# Editing an antibody Fv against chicken otoraplin

The antibody covers a surface of chicken (Gallus gallus) otoraplin made of strands and their neighboring loops. This surface combines a patch of tyrosine and leucine side chains with histidines, acidic loop residues and an arginine.

Target sequence: IFMDKLASKKLCADDDCVYTISLVRAEEDYNAPDCRFINIKKGQLIYVYSKLVKEKESGEFWAGSVYGEEYEDHMGTVGYFPRSLVSEQHVYQEANKTIPTTDIDFFCE

Starting design: VH: EVTLKESGPALVKPTQTLTLTCTFSGFSLSTFEIYVGWIRQPPGKALEWLANISSSDTKYYNPSLKNRLTISKDTSKNQVVLTMTNMDPVDTATYYCARVDLVSIDVWGQGTMVTVSS VL: DIQMTQSPSSLSASVGDRVTITCLASEDIDILLAWYQQKPGKAPKLLIYATDNLQSGVPSRFSGSGSGTDYTLTISSLQPEDFATYYCQQNYKYPLTFGGGTKVEIK

The two are predicted to dock like this:
């Protein structure tokens, strides 16, 4: 299903938004309100792949996956979460490429 | 279950080239943040990282051994190969292949002992 | 290259003791520090990644802490199976480098 866009632009480390930008730690729990988002528990590590460009009064959202030993290649499902609930522990590569979002960026089931 | 297994000769003469093969299962080298790497350990001594290779064929080498090491992969066979030229008795060690991610070396092979002597 | 200085190089301890092992990096490594346990004749086993995250299946008596250049592995109550050699390793930048190891022996 195609969900409403959260932003028209995103920042990525590469043109395909597949390289990890940073490692972040969740400082608070987050319950996903719909399938575009991921659940987070305080203390989890998250790989960040893109940073939505904040528009208007809406919150700033980043895209990432929860690091977990139970997942293949240690990567959980990719989805959005509020930037305000995480602290950036390490930056692997600066997100200096501005890329338009598409309908695929908000397709989920 | 993720496993890695090293294979190659147990004995090599000085100046010869060592070729080690890592055969892995339980994952594919197809994800950008996963690497296969090689680490060695001389008897009774500390661990030394040798090389990593990524799914995109990006290669990283220990600069102290850079001119002697070559790492390559065959993704269709789930294999990674390390070649080390001009072997010397000081290179006698257990050689491990391992899975590496951005935060750790999380799964290690059992290791293979390589002795370099005439 | 980032040099990892691990101390002590060896220690003797009794079952039930609290054991602390330190690892100093020659430059800031942004919490990208892992700890490994190695028993004789065996491959190393990951204990802790990213400073303080316990690998699945590792007992809770193991913990890690630190930031910047200073990192610590703690075993809160040493058990018979914990007698081994411990290594720290930075994953911050290439080349990946290990500490010299700390051998924990029975007293």
């Amino acid at each position: 299903i195609f969900m409403d866009k959260l932003a028209s632009k995103k920042l990525c480390a590469d043109d395909d938004c597949v390289y990890t930008i940073s490692l972040v730690r969740a400082e608070e729990d987050y319950n996903a309100p719909d399938c575009r988002f991921i659940n987070i528990k305080k203390g989890q590590l998250i790989y960040v792949y893109s940073k939505l460009v904040k528009e208007k009064e809406s919150g700033e959202f980043w895209a990432g996956s929860v690091y977990g030993e139970e997942y293949e290649d240690h990567m959980g499902t990719v989805g959005y979460f509020p930037r305000s609930l995480v602290s950036e522990q390490h930056v692997y590569q600066e997100a200096n490429k501005t890329i338009p979002t598409t309908d695929i960026d908000f397709f989920c089931e | 279950e993720v496993t890695l297994k090293e294979s190659g000769p147990a004995l090599v003469k000085p100046t010869q080239t060592l070729t080690l093969t890592c055969t892995f299962s339980g994952f594919s080298l197809s994800t950008f943040e996963i690497y296969v790497g090689w680490i060695r350990q001389p008897p009774g001594k500390a661990l030394e990282w040798l090389a990593n290779i990524s799914s995109s064929d990006t290669k990283y080498y220990n600069p102290s051994l850079k001119n002697r090491l070559t790492i390559s992969k065959d993704t269709s066979k789930n294999q990674v190969v390390l070649t080390m030229t001009n072997m010397d008795p000081v290179d006698t060690a257990t050689y491990y292949c391992a899975r590496v991610d951005l935060v750790s070396i999380d799964v290690w092979g059992q290791g293979t002992m390589v002795t370099v002597s005439s | 290259d980032i040099q990892m200085t691990q101390s002590p190089s060896s220690l003797s301890a009794s079952v039930g003791d609290r054991v602390t092992i330190t690892c100093l990096a020659s430059e800031d490594i942004d919490i990208l520090l892992a700890w490994y346990q190695q028993k004789p004749g065996k491959a190393p086993k990951l204990l802790i990644y990213a400073t303080d995250n316990l690998q699945s299946g590792v007992p809770s008596r193991f913990s890690g802490s630190g930031s910047g250049t200073d990192y610590t592995l703690t075993i809160s109550s040493l058990q018979p199976e914990d007698f081994a050699t411990y290594y720290c390793q930075q994953n911050y930048k290439y080349p990946l480098t290990f500490g010299g190891g700390t051998k924990v022996e029975i007293k």

All structures, and all gains, losses and ties, are computed estimates rather than measurements. Numbering is sequential along each chain and follows no antibody scheme. Each mutant is built on and compared with the working design, the best design so far.

At the start, CDR-H3 lies against target Thr20, Tyr47, Tyr67, His74 and Tyr92, while CDR-H1 meets target Val18, Thr20 and Asp73. The light-chain loops reach target Arg25, Glu69, Gln89 and His90.

## Mutant 1

Heavy-chain p.Phe32Leu/p.Ile34Glu with light-chain p.Asp30Asn ranks far worse. The original side chains contact target Val18, Asp73 and His90, respectively, whereas the mutant cannot be placed reliably. A glutamate beside target Asp73 may be repelled, but no edit is tested alone.

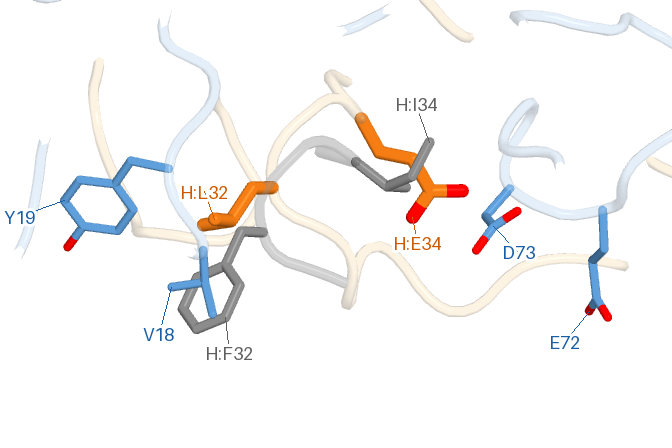
Heavy-chain p.Phe32Leu/p.Ile34Glu near target Val18, Tyr19, Glu72 and Asp73, with old side chains gray, new ones orange and target residues blue. Throughout, dashed lines are the polar contacts of just the one model drawn; the discussion ignores those that don't recur across predictions.

## Mutant 2

The calculation strongly disfavors heavy-chain p.Phe32Ile/p.Asp101Phe with light-chain p.Asn53Ile. No dependable complex emerges. Phenylalanine cannot reproduce the hydrogen bonds from heavy-chain Asp101 to target Tyr67 and His74, a plausible cost, although the other edits may contribute.

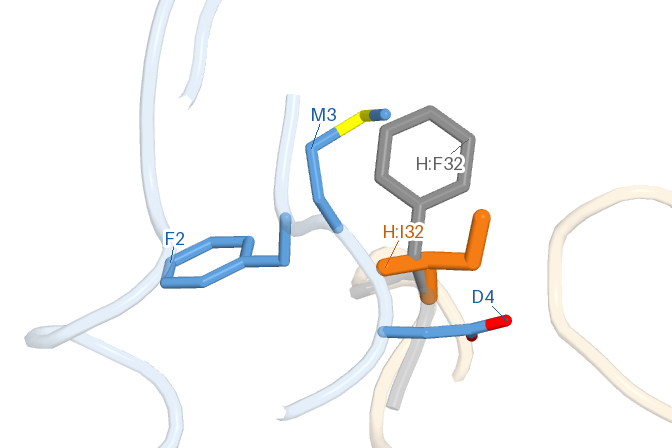
Heavy-chain p.Phe32Ile near target Phe2, Met3 and Asp4, with the old binder overlaid on the new pose.

## Mutant 3

Heavy-chain p.Leu102Ile with light-chain p.Tyr49Trp ranks much worse. Heavy-chain Leu102 rests against target Thr20, Tyr47 and Tyr92, and light-chain Tyr49, a framework residue, against target Leu45 and Tyr67. The mutant's placement is uncertain, suggesting that shape matters at one or both sites even when the chemistry stays similar.

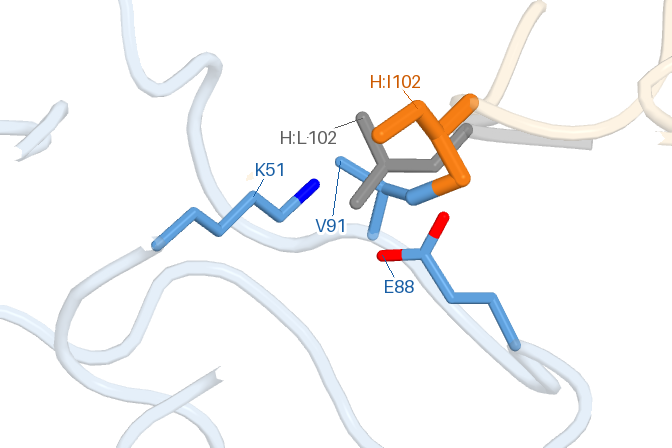
Heavy-chain p.Leu102Ile near target Lys51, Glu88 and Val91, with the old binder overlaid on the new pose.

## Mutant 4

Heavy-chain p.Arg99Asn is disfavored. The shorter CDR-H3 side chain loses the hydrogen bond to target His74 and finds no stable partner. CDR-H1 also rearranges, giving up hydrogen bonds to target Asp73 and the target Thr20 backbone, so the arginine may help organize the neighboring loop.

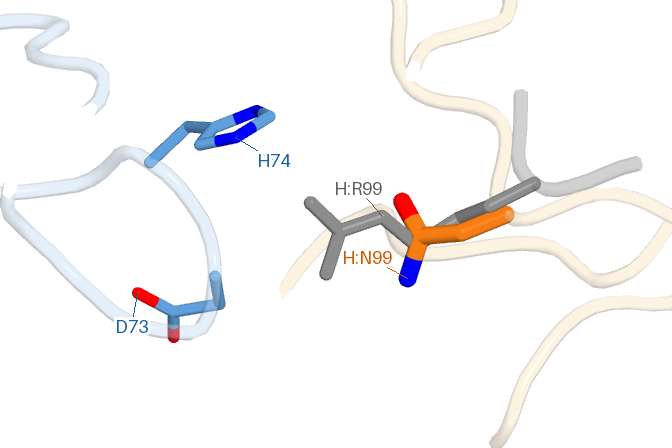
Heavy-chain p.Arg99Asn beside target Asp73 and His74.

## Mutant 5

Heavy-chain p.Asp106Arg ranks about the same and is not kept. This CDR-H3 position trades its contact with target His74 for a hydrogen bond to the backbone of target Gly68. Heavy-chain Arg99 also loses its bond to that histidine, but new CDR-H3 contacts with target Leu23 and Tyr67 may compensate.

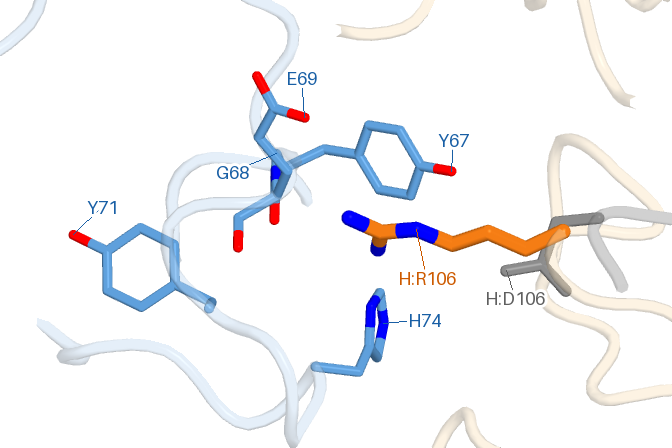
Heavy-chain p.Asp106Arg with target Tyr67, Gly68, Glu69 and His74.

## Mutant 6

Heavy-chain p.Val103Tyr is heavily disfavored. The CDR-H3 valine sits against target Tyr67, and its replacement leaves no trustworthy pose. The aromatic ring is probably too large for the space.

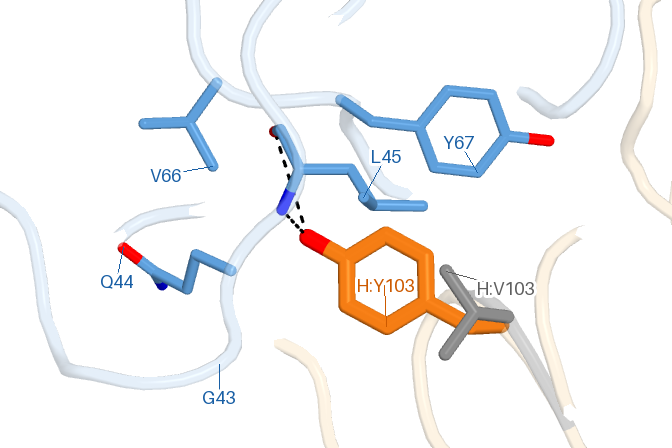
Heavy-chain p.Val103Tyr near target Leu45, Val66 and Tyr67, with the old binder overlaid on the new pose.

## Mutant 7

Light-chain p.Tyr92Gly ranks far better and enters the working design. Removing the CDR-L3 ring nearly abolishes this position's contact with target His90. However, target Tyr92 gains a backbone hydrogen bond from heavy-chain Leu102 and packing from light-chain Leu32. The bulky ring may have kept these neighbors from settling onto the target.

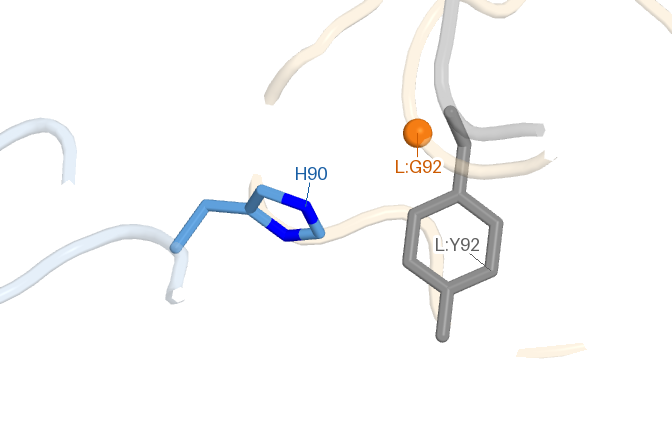
Light-chain p.Tyr92Gly beside target His90.

## Mutant 8

The calculation strongly disfavors heavy-chain p.Glu33Phe. In CDR-H1, the ring keeps the glutamate's packing against target Tyr47 and Met75 and adds target Tyr49, but loses the hydrogen bond to target Thr20. Light-chain Tyr49 also lets go of target Glu69. Extra nonpolar contact apparently does not repay these polar losses.

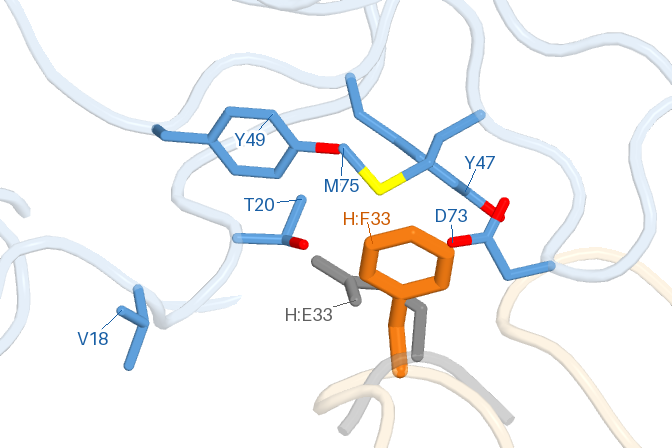
Heavy-chain p.Glu33Phe among target Thr20, Tyr47, Tyr49 and Met75.

## Mutant 9

Heavy-chain p.Phe32Lys with light-chain p.Leu32Phe ranks far worse. The original phenylalanine covers target Val18 and Tyr19, and the leucine covers target His90 and Tyr92. The mutant has no reliable pose, and either charge at the first site or bulk at the second could be responsible.

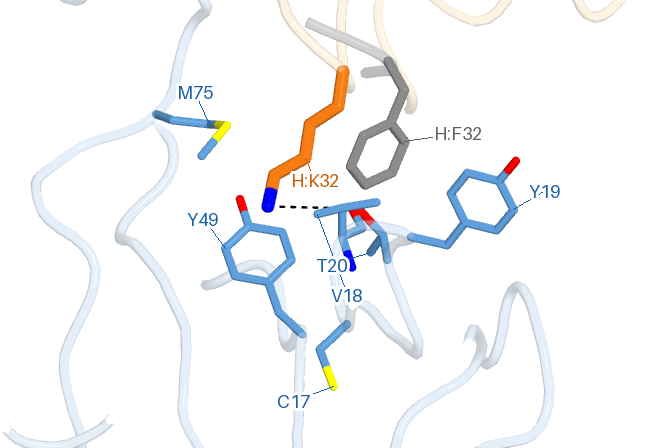
Heavy-chain p.Phe32Lys near target Val18, Tyr19, Tyr49 and Met75.

## Mutant 10

Light-chain p.Asp30Ser is strongly disfavored. The CDR-L1 serine preserves both the hydrogen bond and the packing with target His90, while contacts elsewhere are gained as well as lost. The contacts do not explain so large a drop.

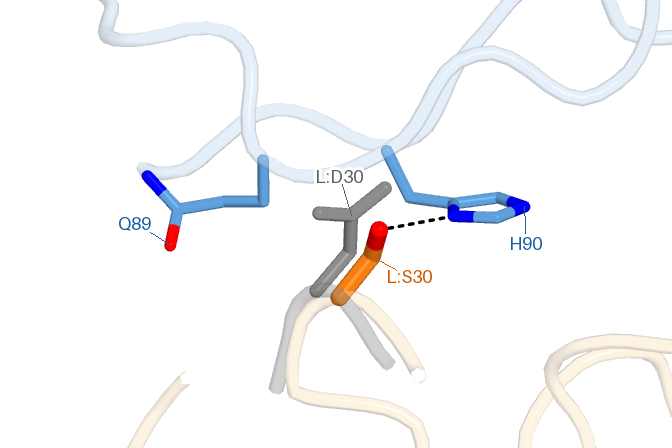
Light-chain p.Asp30Ser beside target Gln89 and His90.

## Mutant 11

Light-chain p.Tyr49Arg/p.Asn53Asp is favored, and both edits are carried forward. The arginine gives up packing against target Leu45 but forms a hydrogen bond to target Tyr67 and a salt bridge with target Glu69. The CDR-L2 aspartate only grazes the surface. Charge pairing is a plausible reason for the gain, although the edits are not separated here.

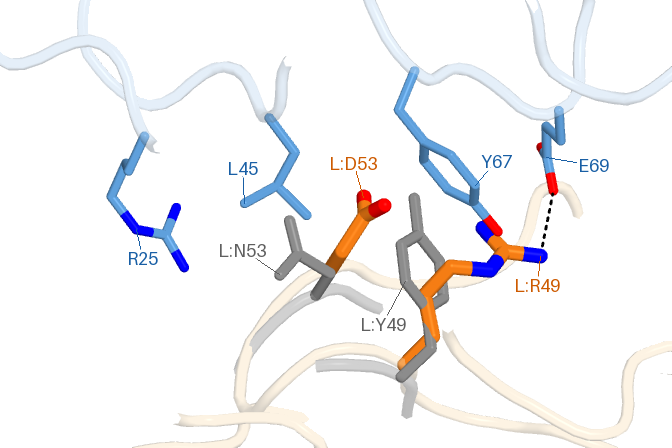
Light-chain p.Tyr49Arg/p.Asn53Asp with target Arg25, Leu45, Tyr67 and Glu69.

## Mutant 12

Heavy-chain p.Val103Ile with light-chain p.Gln55Lys/p.Gly92Val leaves the ranking essentially unchanged and is not adopted. The isoleucine extends packing from target Tyr67 to target Leu23 and Tyr47, and the new valine meets target His90. The lysine, like the glutamine before it, hardly reaches target Glu69. Loss of the hydrogen bond from heavy-chain Thr31 to target Asp73 may offset the added packing.

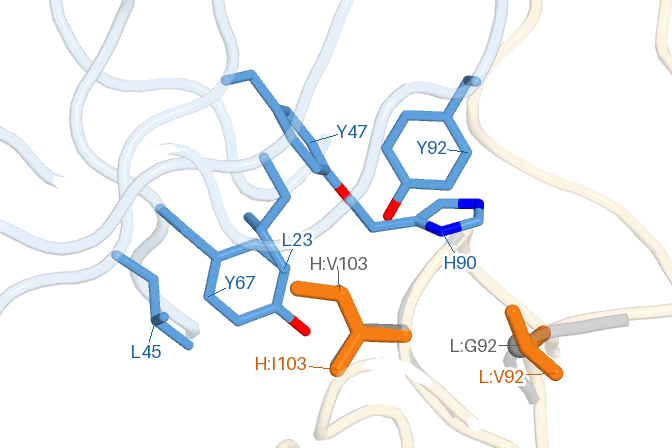
Heavy-chain p.Val103Ile and light-chain p.Gly92Val with target Leu23, Tyr47, Tyr67 and His90.

## Mutant 13

Heavy-chain p.Val103Ile with light-chain p.Arg49Tyr/p.Asp53Asn roughly ties the working design, which stays in place. The isoleucine again reaches target Leu23 and Tyr47. The restored tyrosine regains target Leu45 and replaces the salt bridge to target Glu69 with a hydrogen bond, while heavy-chain Glu33 loses its bond to target Thr20. Gains and losses appear to balance.

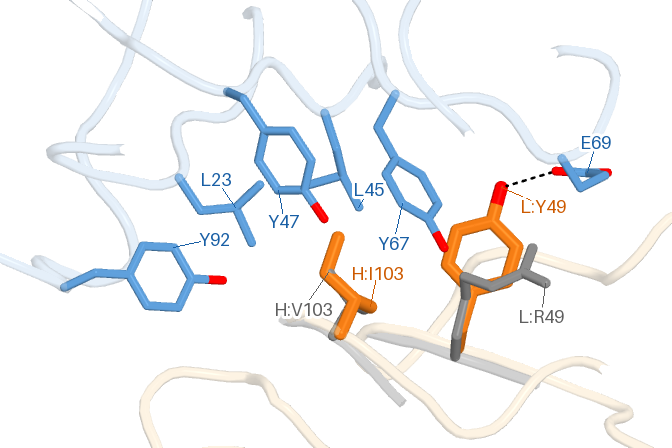
Heavy-chain p.Val103Ile and light-chain p.Arg49Tyr with target Leu23, Leu45, Tyr47, Tyr67 and Glu69.

## Mutant 14

Heavy-chain p.Asp101Ile with light-chain p.Gln55Asn/p.Ser56Asn ranks much worse. As in mutant 2, a nonpolar residue replaces the aspartate that bonds to target Tyr67 and His74, and the pose becomes uncertain. This points to the aspartate, though the CDR-L2 edits near target Glu69 cannot be excluded.

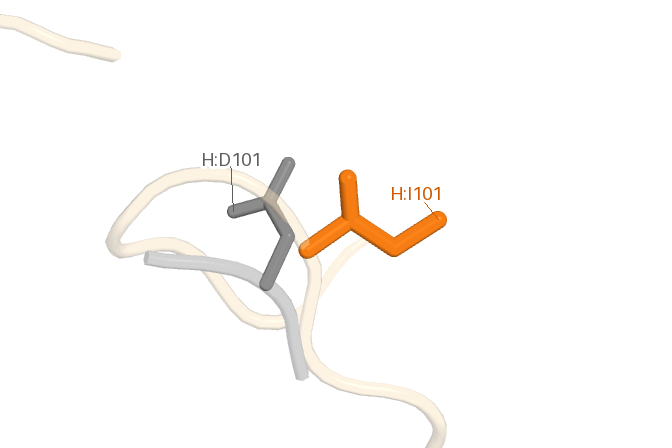
Heavy-chain p.Asp101Ile with the old binder overlaid on the new pose and no target residue close enough to draw.

## Mutant 15

The calculation heavily disfavors heavy-chain p.Glu33Gly with light-chain p.Arg49Tyr. Glycine loses the glutamate's contacts with target Thr20 and Tyr47. The tyrosine lies against target Leu45 and Tyr67 but does not replace the salt bridge to target Glu69. Either loss could matter.

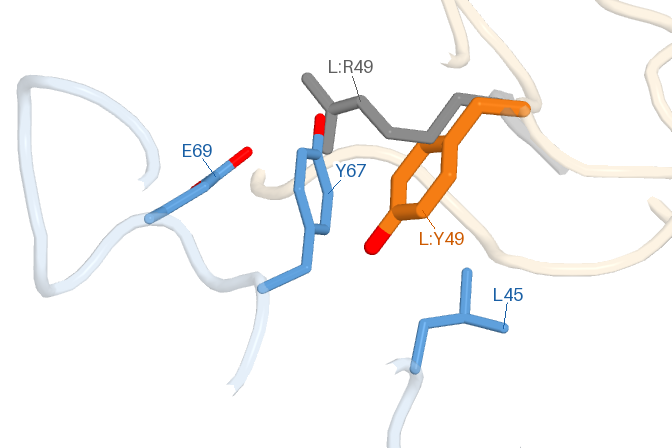
Light-chain p.Arg49Tyr beside target Leu45, Tyr67 and Glu69.

## Mutant 16

Heavy-chain p.Val103Ile with light-chain p.Arg49Tyr ranks far worse. The isoleucine adds contact with target Leu23, but the salt bridge to target Glu69 disappears and heavy-chain Thr31 leaves target Asp73. This mutant differs from mutant 13 only in retaining light-chain Asp53. That acid may be costly near target Glu69 when no positive side chain accompanies it.

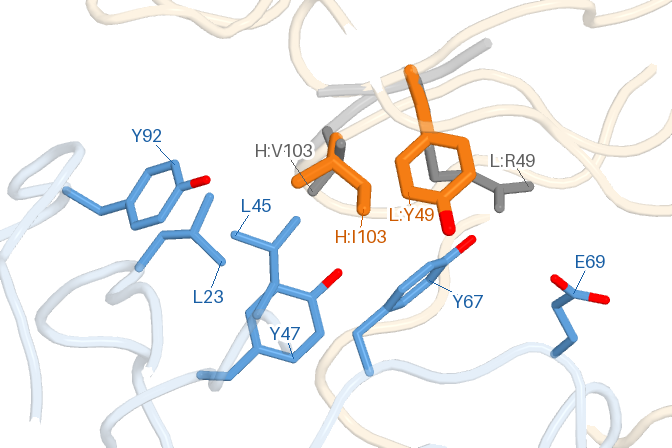
Heavy-chain p.Val103Ile and light-chain p.Arg49Tyr near target Leu23, Tyr67 and Glu69.

## Mutant 17

Heavy-chain p.Val103Ile with light-chain p.Arg49Tyr/p.Gln55Lys is slightly favored and becomes the working design. The isoleucine contacts target Leu23, Tyr47 and Tyr67, and the tyrosine covers target Leu45 and Tyr67. The lysine takes over the salt bridge to target Glu69, while light-chain Asp53 pairs with target Arg25.

Only the lysine separates this mutant from mutant 16, so it accounts for the recovery in this background. Its minimal contact in mutant 12 suggests that light-chain Arg49 and Lys55 are alternative partners for the same glutamate.

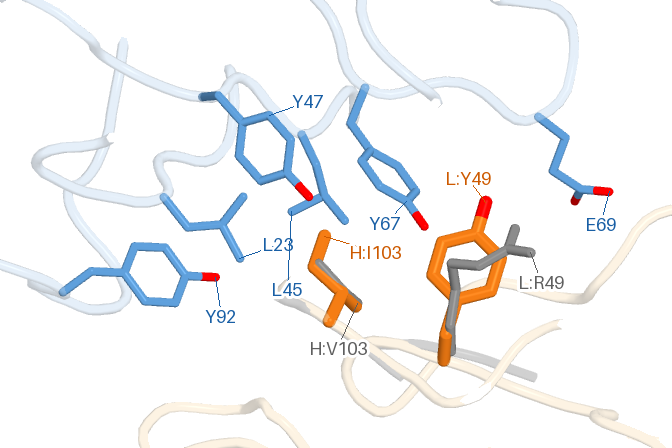
Heavy-chain p.Val103Ile and light-chain p.Arg49Tyr among target Leu23, Leu45, Tyr47, Tyr67 and Glu69.

## Mutant 18

Light-chain p.Lys55Gln/p.Gly92Tyr is strongly disfavored. It removes the charged partner of target Glu69 and restores the ring that lay against target His90, and no reliable complex results. Mutants 7 and 16 suggest that both reversals contribute.

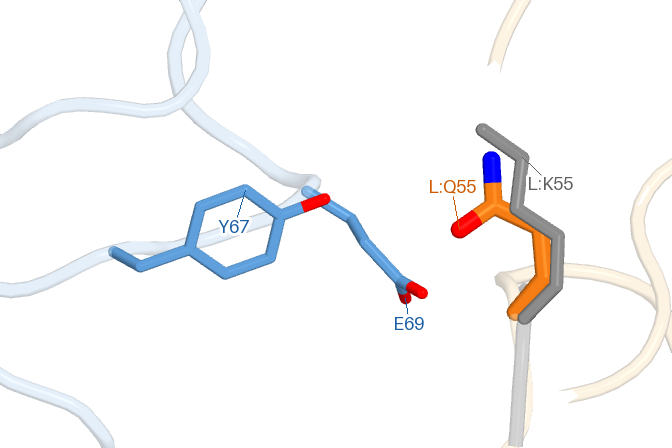
Light-chain p.Lys55Gln near target Tyr67 and Glu69.

## Mutant 19

Heavy-chain p.Leu102Val with light-chain p.Ile31Lys ranks much worse. The shorter valine keeps target Tyr47 and Tyr92 but no longer reaches target Thr20, and the CDR-L1 lysine largely loses the isoleucine's contact with target Gln89. CDR-H1 contacts also shift. Poorer packing at either edited site may explain the result.

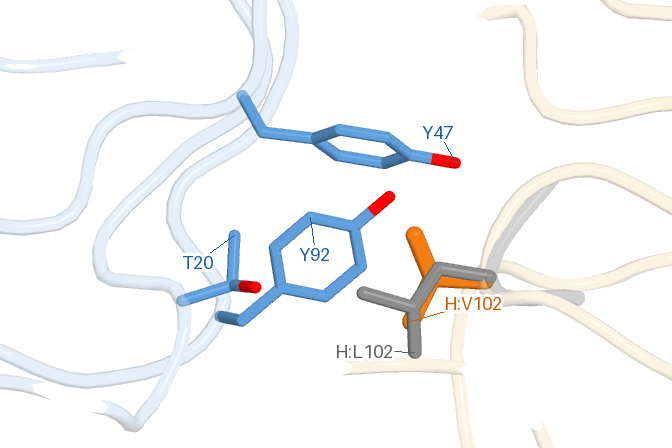
Heavy-chain p.Leu102Val with target Thr20, Tyr47 and Tyr92.

## Final design

Mutant 17 is the best design overall. It ranks far better than the start, and its interface is predicted with confidence. It carries heavy-chain p.Val103Ile and light-chain p.Asn53Asp/p.Gln55Lys/p.Tyr92Gly.

Final sequence: VH: EVTLKESGPALVKPTQTLTLTCTFSGFSLSTFEIYVGWIRQPPGKALEWLANISSSDTKYYNPSLKNRLTISKDTSKNQVVLTMTNMDPVDTATYYCARVDLISIDVWGQGTMVTVSS VL: DIQMTQSPSSLSASVGDRVTITCLASEDIDILLAWYQQKPGKAPKLLIYATDDLKSGVPSRFSGSGSGTDYTLTISSLQPEDFATYYCQQNGKYPLTFGGGTKVEIK

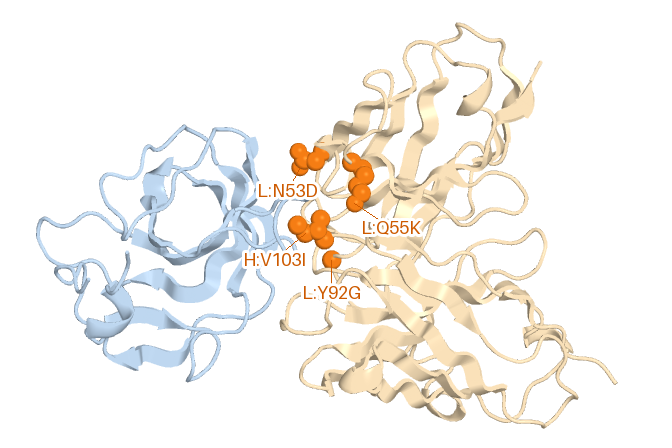
The final complex, with the target pale blue, the binder pale orange and side chains that differ from the start as orange spheres.

## What otoraplin wants from a binder

The predictions favor medium-sized aliphatic side chains on the target's tyrosine-rich patch: leucine at heavy-chain 102, and isoleucine or valine, but not tyrosine, at heavy-chain 103. Around them, the favored designs keep heavy-chain Asp101 bonded to target Tyr67 and His74, heavy-chain Arg99 beside that histidine, and heavy-chain Glu33 at target Thr20. They also retain nonpolar packing from heavy-chain Phe32 and light-chain Ile31 and Leu32. Support for these packing residues, and for heavy-chain Asp101 and Leu102, comes only from combined edits.

Near target His90, the calculation prefers glycine to tyrosine at light-chain 92 and aspartate to serine at light-chain 30. It favors a positive partner for target Glu69, either light-chain Arg49 or Lys55, and the best design meets target Arg25 with light-chain Asp52 and Asp53. The predictions argue against keeping light-chain Asp53 without that positive neighbor, replacing heavy-chain Glu33 or Asp101 with nonpolar residues, and adding aromatic bulk simply to enlarge the contact.